# Fitting a nanobody to a plant kinase domain

A protein surface that mixes aromatic rings, polar side chains and exposed backbone poses a double problem. A binder must cover the greasy parts while compensating polar groups for the water they lose. Here that surface belongs to a serine-threonine/tyrosine-protein kinase catalytic domain-containing protein from Solanoideae, and the binder is a 115-residue nanobody.

Target sequence: MDGLVSLKCDVYCYGIMLLETFTRRKPSEFEGHLSLKQWVSYSLPEAVMDVVDANLVTPMDNRLQKELDVVASIMKVALDCCAESPARRTNIKDVVGMLQKIKIQLLGS

Starting nanobody: QLQLVESGGGLVQAGGSMRLSCAASRNEFLIYMGWHRQAPGKQRELVAKIEPDEINYADSVKGRFTISRDNTKNTVYLQMNSLKVEDTAVYYCAAVALRRGEEYWGQGTQVTVSS

Structure prediction before any mutation:
């Protein structure tokens, strides 16, 4: 079980890292009120613009909505990676597959 | 800049009741509102909070305090019943905006419970 628990912990940390990357906010910045996970989860999918790092989107581009949809998909993967129950977390192979699908969506447009 | 304005504090006898209010200065989308308190010489502690899908209370106030929210006014309330001397503190309103997770704090309102 130690190896399985360690793998699930690595996926959890990756999920947090994705949230930090796309929001430019750290979990430590959310002391005593909301967690980073809660804040992001409440924004998805319609209000992702309110939480995303502005540097990661092009606000005057006619492709803005597609960029926001991609970011929302990545953030959903991240939330799945850091789900509260270790048994509910997406395994590493599924995470790779989800990110590859998102990359294809971004490149295909 | 959004400001949180607390009201309703004051002096009350033990066993009494008091209602605190906290109003946001403008109609921003707040996904978290809550109350904290700080007694003299102690650290600030959570009292009660409202999030979109849950309400939480500190163990020391469960059954005595009730938090509620009027989203049309961006106002949160704290109904405090069966007050005890140890409830004496400065009570602070806190909120988190959906936009960028910006945190706001009120200036505090004094609650004094006399025996």
């Amino acid at each position: 079980m130690d190896g399985l628990v360690s793998l699930k912990c690595d996926v959890y940390c990756y999920g947090i890292m994705l949230l930090e990357t796309f929001t430019r906010r750290k979990p430590s910045e959310f002391e005593g009120h909301l967690s980073l996970k809660q804040w992001v989860s409440y924004s998805l999918p319609e209000a992702v613009m309110d939480v995303v790092d502005a540097n990661l989107v092009t606000p005057m581009d006619n492709r803005l909505q597609k960029e926001l949809d991609v970011v929302a998909s990545i953030m959903k993967v991240a939330l799945d990676c850091c789900a509260e129950s270790p048994a509910r977390r997406t395994n590493i192979k599924d995470v790779v597959g989800m990110l590859q699908k998102i990359k294809i969506q971004l490149l295909g447009s | 800049q959004l400001q949180l304005v607390e009201s309703g504090g004051g002096l009350v006898q033990a066993g009494g009741s008091m209602r605190l209010s906290c109003a946001a200065s403008r109609n921003e989308f707040l996904i978290y509102m809550g109350w904290h308190r700080q007694a003299p010489g102690k650290q600030r502690e959570l009292v009660a909070k409202i999030e979109p899908d849950e309400i939480n209370y500190a163990d020391s106030v469960k059954g005595r305090f009730t938090i509620s929210r009027d989203n049309t006014k961006n106002t949160v309330y704290l109904q405090m019943n069966s007050l005890k001397v140890e409830d004496t503190a400065v009570y602070y309103c806190a909120a988190v905006a959906l936009r960028r997770g910006e945190e706001y704090w009120g200036q505090g309102t004094q609650v004094t419970v006399s025996s």

Residues are numbered sequentially along each chain, without an antibody scheme, and CDR1, CDR2 and CDR3 are the nanobody's binding loops. All structures and binding effects described here are computed, and none is measured.

## Trial 1: Arg100 to Leu

There is reason to expect that swapping Arg100 to Leu in CDR3 weakens binding. Neither the starting design nor this variant can be placed reliably on the target, so contacts cannot explain the difference. Arg100 stays.

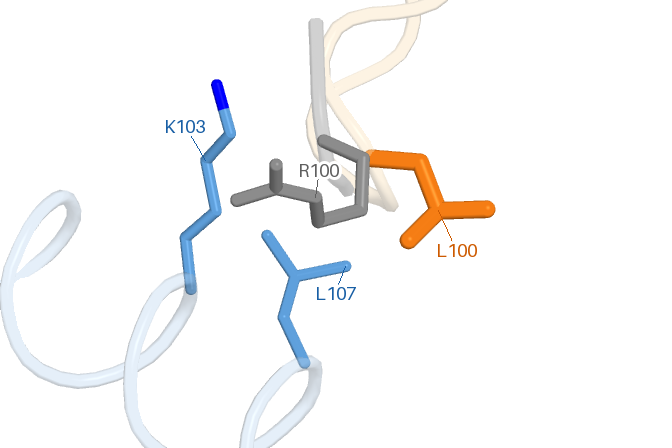
Arg100 to Leu, with the old binder overlaid on the new pose, the old side chain gray, the new one orange, and target Lys103 and Leu107 blue. These views use one predicted model apiece and draw its polar contacts as dashes; the discussion ignores those that don't recur across predictions.

## Trial 2: Gly101 to Tyr

Following the swap of Gly101 to Tyr in CDR3, predicted affinity increases greatly over the starting design. A well-defined complex appears, in which the tyrosine rests against target Phe30, Leu34 and Trp39 and hydrogen-bonds to the backbone of Leu34. Glycine has no side chain to offer this hydrophobic patch, so the ring probably supplies an anchor. Tyr101 is carried forward.

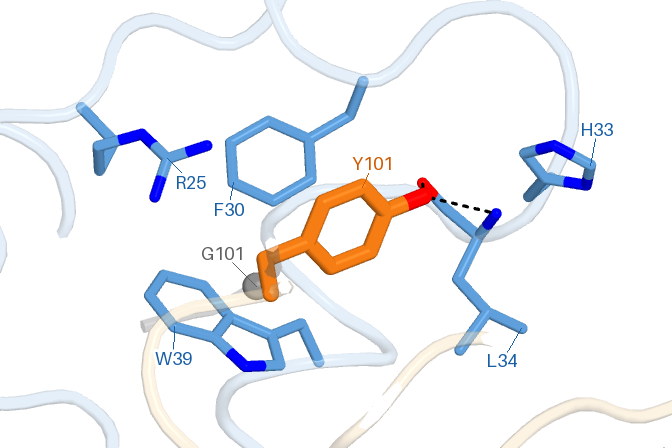
Gly101 to Tyr, with target Phe30, Leu34 and Trp39.

## Trial 3: Tyr101 to Asn

The modelled effect of Tyr101 to Asn on binding is strongly negative. Asparagine can form hydrogen bonds, but it is probably too short and polar to replace a ring against target Phe30, Leu34 and Trp39. The binder's placement becomes uncertain again, and Tyr101 stays.

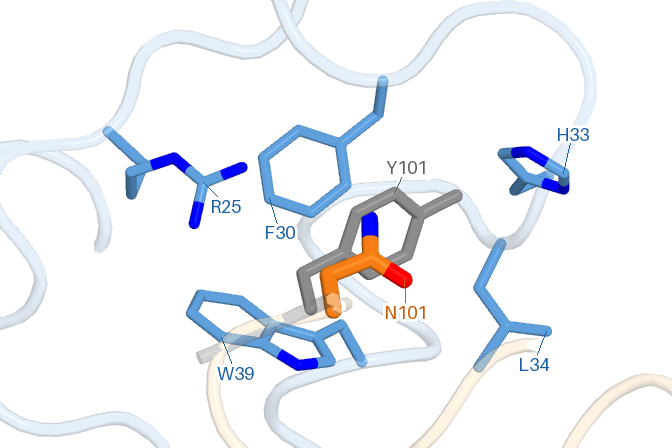
Tyr101 to Asn, with target Phe30, Leu34 and Trp39.

## Trial 4: Arg99 to Ser

For Arg99 to Ser in CDR3, the computed binding outcome is a large loss against the best design so far. The arginine lies against target Asp50 and forms a salt bridge with it, whereas the serine variant has no dependable pose. A short, neutral side chain presumably lacks the reach and charge this carboxylate favors. Arg99 is retained.

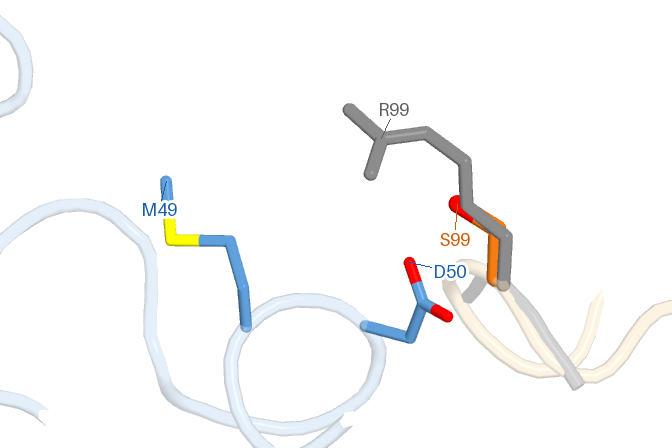
Arg99 to Ser, with target Met49 and Asp50.

## Trial 5: Ile31 to Val

Swap Ile31 to Val in CDR1 and the nanobody is predicted to bind more strongly. Isoleucine touches target Leu34, while valine touches both Leu34 and Tyr42. Removing one carbon may let the loop settle closer while keeping its hydrophobic character. Val31 joins Tyr101 in the best design so far.

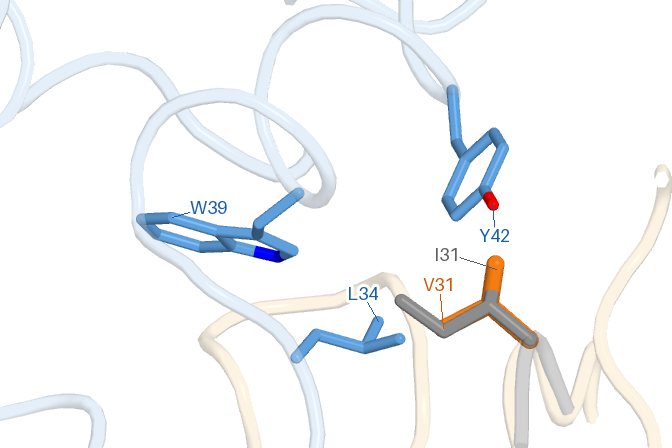
Ile31 to Val, with target Leu34, Trp39 and Tyr42.

## Trial 6: Pro52 to Phe

Pro52 to Phe in CDR2 sends predicted binding sharply downward. Proline sits against target Tyr42, a common pairing of a compact ring with an aromatic one. With phenylalanine no convincing complex emerges, perhaps because it is too bulky or the loop needs proline's rigidity. Pro52 stays.

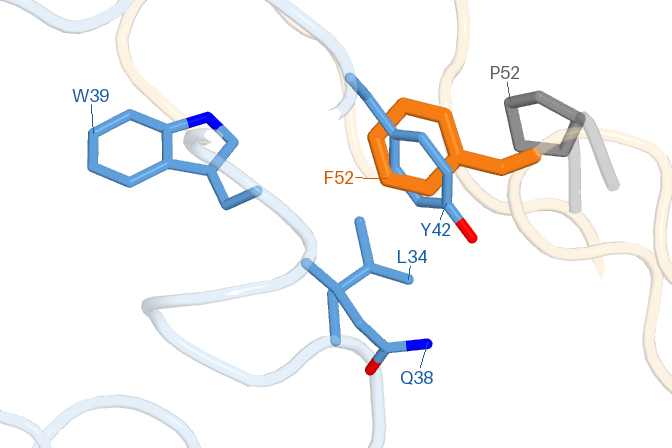
Pro52 to Phe, overlaid on the earlier pose, with target Leu34, Gln38, Trp39 and Tyr42.

## Trial 7: Val96 to Ser

Val96 to Ser in CDR3 can be expected to make binding much weaker. Valine presses against target His33, and the serine variant cannot be positioned with confidence. The histidine ring likely benefits from nonpolar cover that serine cannot give. Val96 is kept.

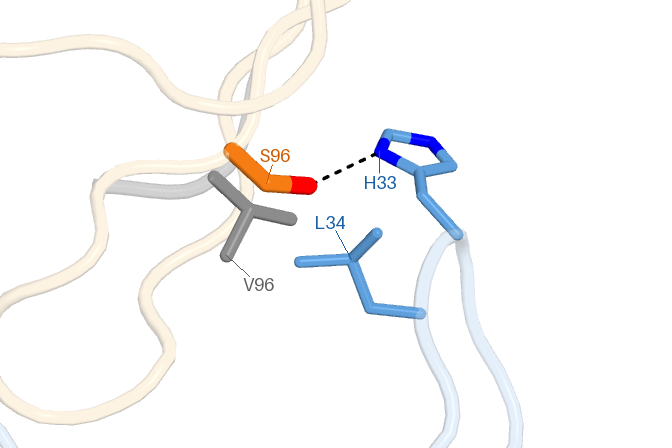
Val96 to Ser, with target His33 and Leu34.

## Trial 8: Glu51 to Ile

After Glu51 to Ile in CDR2, modelled affinity increases relative to the best design so far. Glutamate touches target Leu34 and hydrogen-bonds to Gln38 and Tyr42. Isoleucine gives up those bonds and nestles against Leu34 and Tyr42, while binder Glu103 gains a hydrogen bond to target His33.

A carboxylate is costly to take out of water, and here its hydrogen bonds may not repay that cost. Ile51 is carried forward.

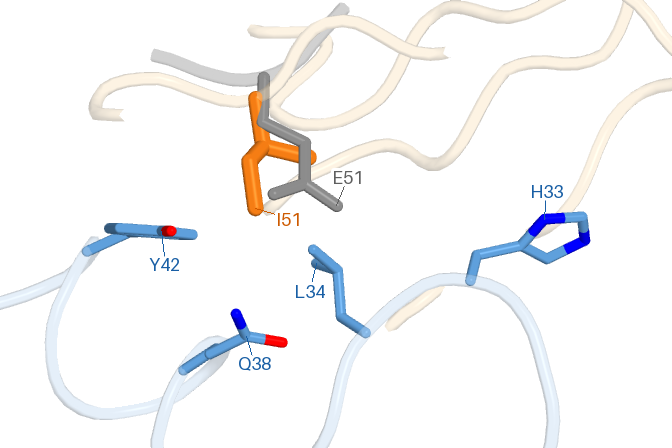
Glu51 to Ile, with target His33, Leu34, Gln38 and Tyr42.

## Trial 9: Glu54 to Pro

Glu54 to Pro in CDR2 has a strongly negative effect on predicted binding. Glutamate hydrogen-bonds to target Gln38, and the proline variant has no trustworthy placement. Proline removes the polar side chain and restricts the backbone, and either change could be responsible. Glu54 stays.

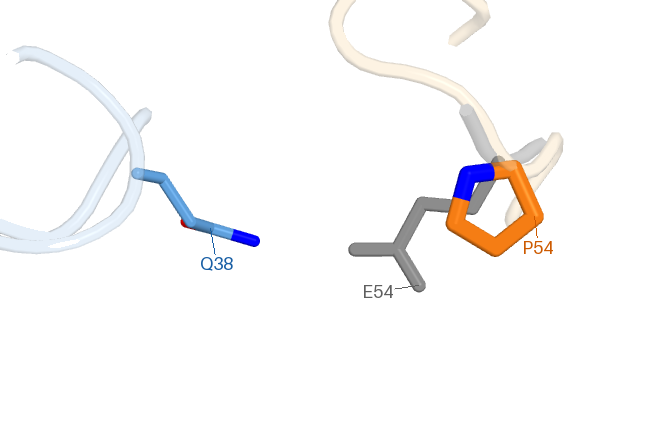
Glu54 to Pro, overlaid on the earlier pose, with target Gln38.

## Trial 10: Ile51 to Thr

For Ile51 to Thr, the predicted binding outcome is roughly a wash. Threonine keeps the contacts with target Leu34 and Tyr42 and adds a hydrogen bond to Tyr42, while binder Leu98 picks up target Val51. Taken with the glutamate result, this suggests that an uncharged, branched side chain matters more here than hydrogen bonding. Ile51 remains.

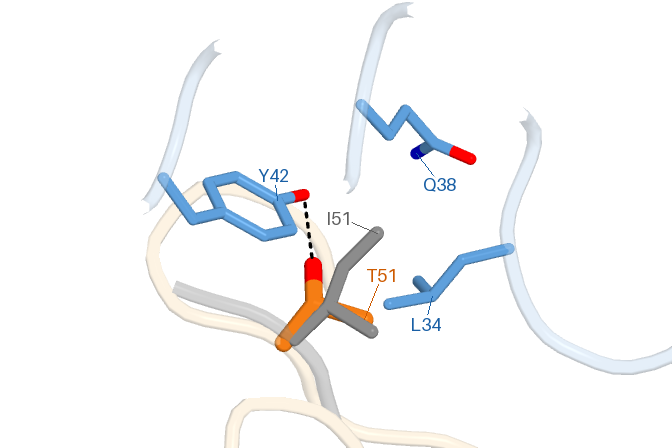
Ile51 to Thr, with target Leu34, Gln38 and Tyr42.

## Trial 11: Arg100 to Leu

Swap Arg100 to Leu in the best design so far and the expected result is a weaker binder. Both residues use their own backbone to hydrogen-bond with target Arg25 and the backbone of Asp50. Only arginine also bonds to the backbone of target Met49 and Val52. Leucine's side chain has no hydrogen-bond donors, which plausibly explains the loss. Arg100 stays.

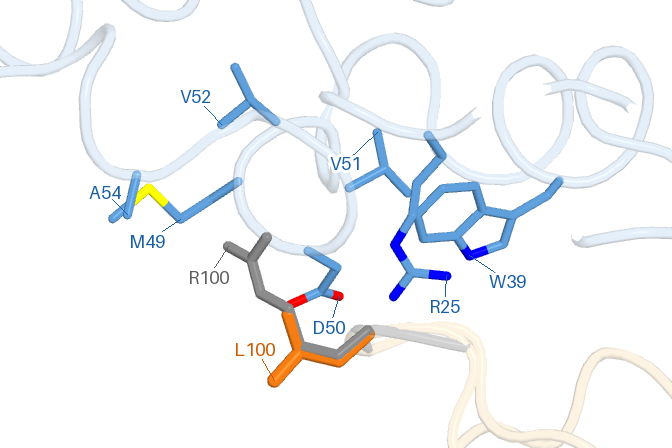
Arg100 to Leu, with target Arg25, Met49, Asp50 and Val52.

## Trial 12: Tyr32 to Lys

With Tyr32 to Lys in CDR1, computed binding moves steeply downward. Tyrosine hydrogen-bonds to target His33 and covers His33 and Leu34. Lysine instead forms a salt bridge with target Glu31, and the binder's framework residue Trp105 loses touch with His33. The new charge pair apparently cannot make up for the lost aromatic contacts. Tyr32 is retained.

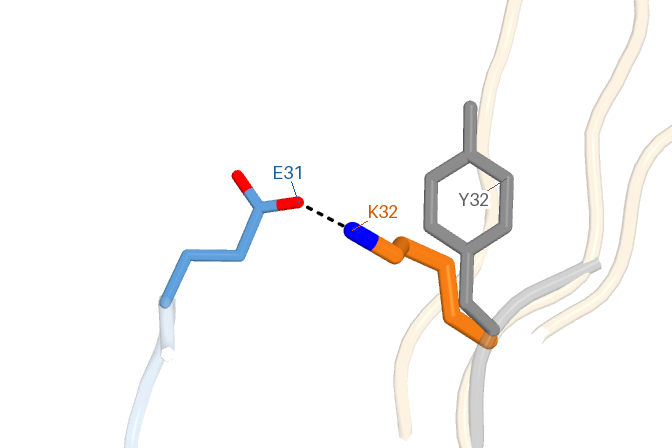
Tyr32 to Lys, with the old binder overlaid on the new pose beside target Glu31.

## Trial 13: Ala97 to Leu

There is reason to expect that Ala97 to Leu in CDR3 leaves binding about the same. Alanine only grazes target Trp39, and leucine finds no lasting partner, while binder Leu98 loses its contact with target Tyr42. This side chain seems to contribute little to the interface. Ala97 stays.

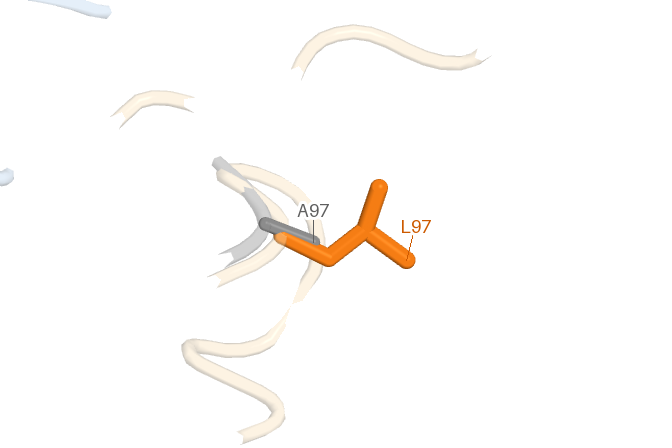
Ala97 to Leu, with no target residue near enough to draw.

## Trial 14: Tyr101 to Met

Following Tyr101 to Met, predicted affinity decreases greatly. Methionine still meets target Phe30, Leu34 and Trp39, but the hydrogen bond to the Leu34 backbone disappears. Elsewhere, binder Leu98 gains contact with target Val51, and binder Trp105 parts from target His33. Hydrophobic contact alone appears insufficient at this position, and Tyr101 is kept.

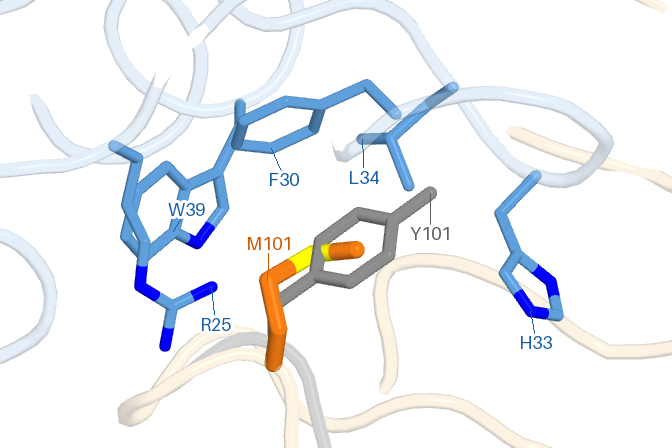
Tyr101 to Met, with target Phe30, His33, Leu34 and Trp39.

## Trial 15: Tyr101 to Val

The computed effect of Tyr101 to Val on binding is strongly negative. The variant yields no reliable complex. Valine is probably too short to span target Phe30, Leu34 and Trp39, and it has no hydroxyl to offer the target's backbone. Tyr101 stays.

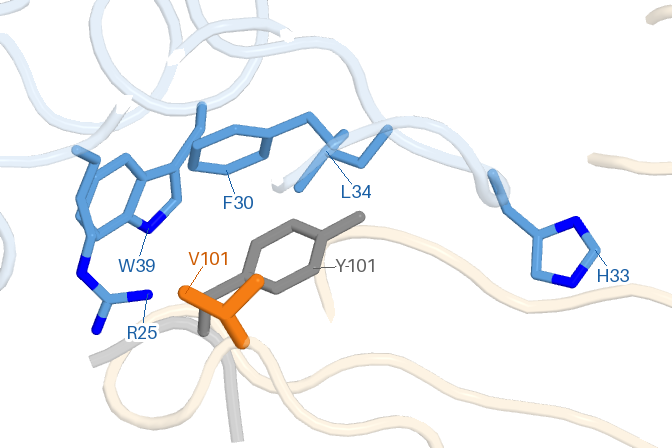
Tyr101 to Val, with target Phe30, Leu34 and Trp39.

## Trial 16: Leu98 to Pro

For Leu98 to Pro in CDR3, the modelled binding outcome is a large loss. Leucine fits against target Tyr42, Ser43 and Asp50, and its backbone hydrogen-bonds to target Trp39. With proline the pose is uncertain, possibly because the ring both shortens the side chain's reach and distorts the loop. Leu98 remains.

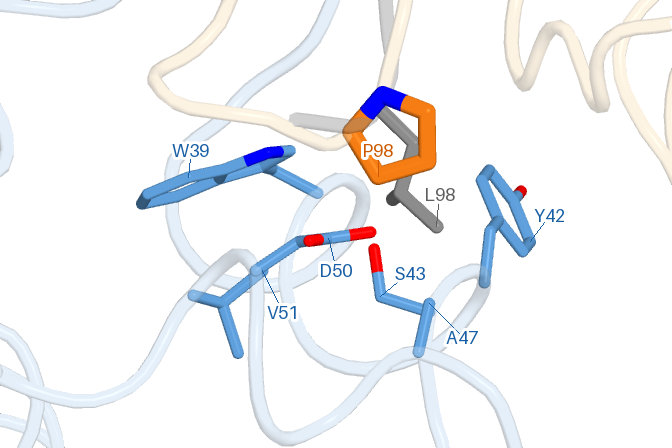
Leu98 to Pro, with target Trp39, Tyr42, Ser43 and Asp50.

## Trial 17: Glu54 to Leu

Swap Glu54 to Leu and the nanobody ends up a much weaker predicted binder. Leucine's side chain cannot reproduce the hydrogen bond to target Gln38, and no clear pose emerges. Since leucine and proline both fare poorly, the missing polar group is a likelier common cause than backbone strain. Glu54 stays.

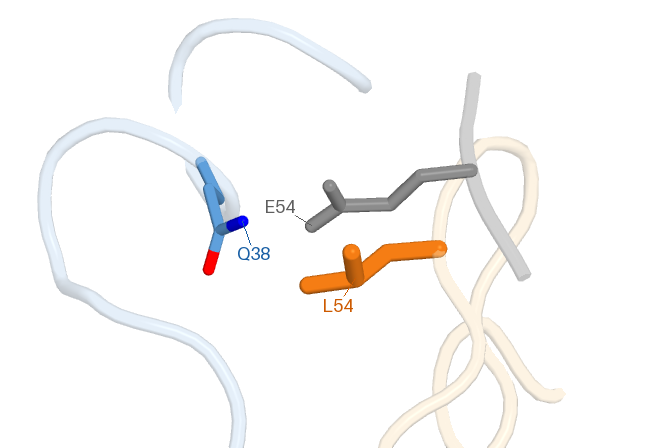
Glu54 to Leu, with target Gln38.

## Trial 18: Leu98 to Phe

Leu98 to Phe drives expected binding far downward. Phenylalanine keeps leucine's contacts and adds packing against target Trp39 and Val51, while binder Ile51 gains target His33. However, binder Val31 and Pro52 both lose target Tyr42, and binder Tyr32 loses its hydrogen bond to His33. The larger ring may improve its own fit by displacing the other loops. Leu98 is kept.

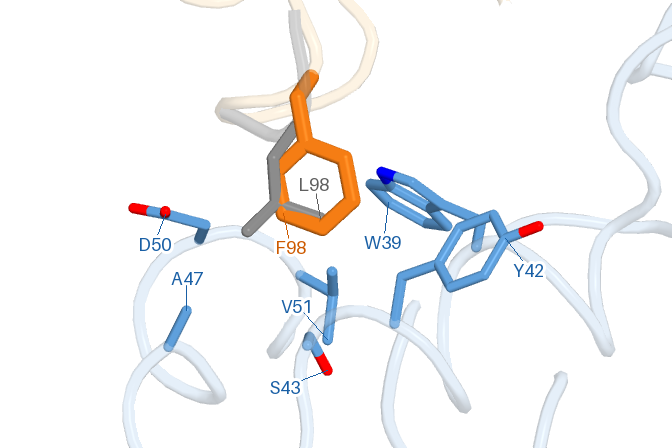
Leu98 to Phe, with target Trp39, Tyr42, Ser43, Asp50 and Val51.

## The design with Val31, Ile51 and Tyr101

The best design overall combines Ile31 to Val, Glu51 to Ile and Gly101 to Tyr. It is predicted to bind far better than the starting design, and its interface is modelled with confidence.

Final nanobody: QLQLVESGGGLVQAGGSMRLSCAASRNEFLVYMGWHRQAPGKQRELVAKIIPDEINYADSVKGRFTISRDNTKNTVYLQMNSLKVEDTAVYYCAAVALRRYEEYWGQGTQVTVSS

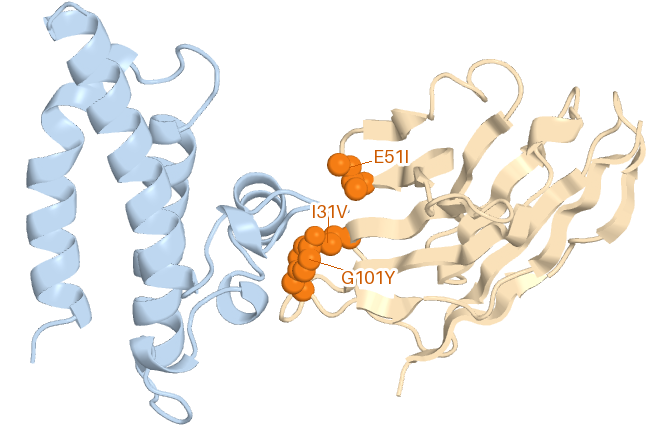
The whole final complex, with the target pale blue, the binder pale orange and the side chains that differ from the start as orange spheres.

## What this target wants from a binder

In CDR3, the predictions favor tyrosine at 101, pairing a ring against target Phe30, Leu34 and Trp39 with a hydrogen bond to the target's backbone. They also favor a medium-sized leucine at 98, arginine at 99 beside target Asp50, and arginine at 100 to reach the backbone of target Met49 and Val52.

Target His33 is best served by an aromatic tyrosine at binder position 32 and a nonpolar valine at 96. Around target Leu34 and Tyr42, compact binder residues are preferred: valine at 31, isoleucine or threonine at 51, and proline at 52. Binder position 54 favors glutamate as a polar partner for target Gln38, while 97 tolerates either alanine or leucine.

The predictions argue against phenylalanine's bulk at binder positions 52 and 98, proline at 54 or 98, a negative charge at 51 and lysine at 32. They also discourage shrinking 96 or 99 to serine, or replacing the hydrogen-bonding side chains at 54, 100 and 101 with purely hydrophobic ones.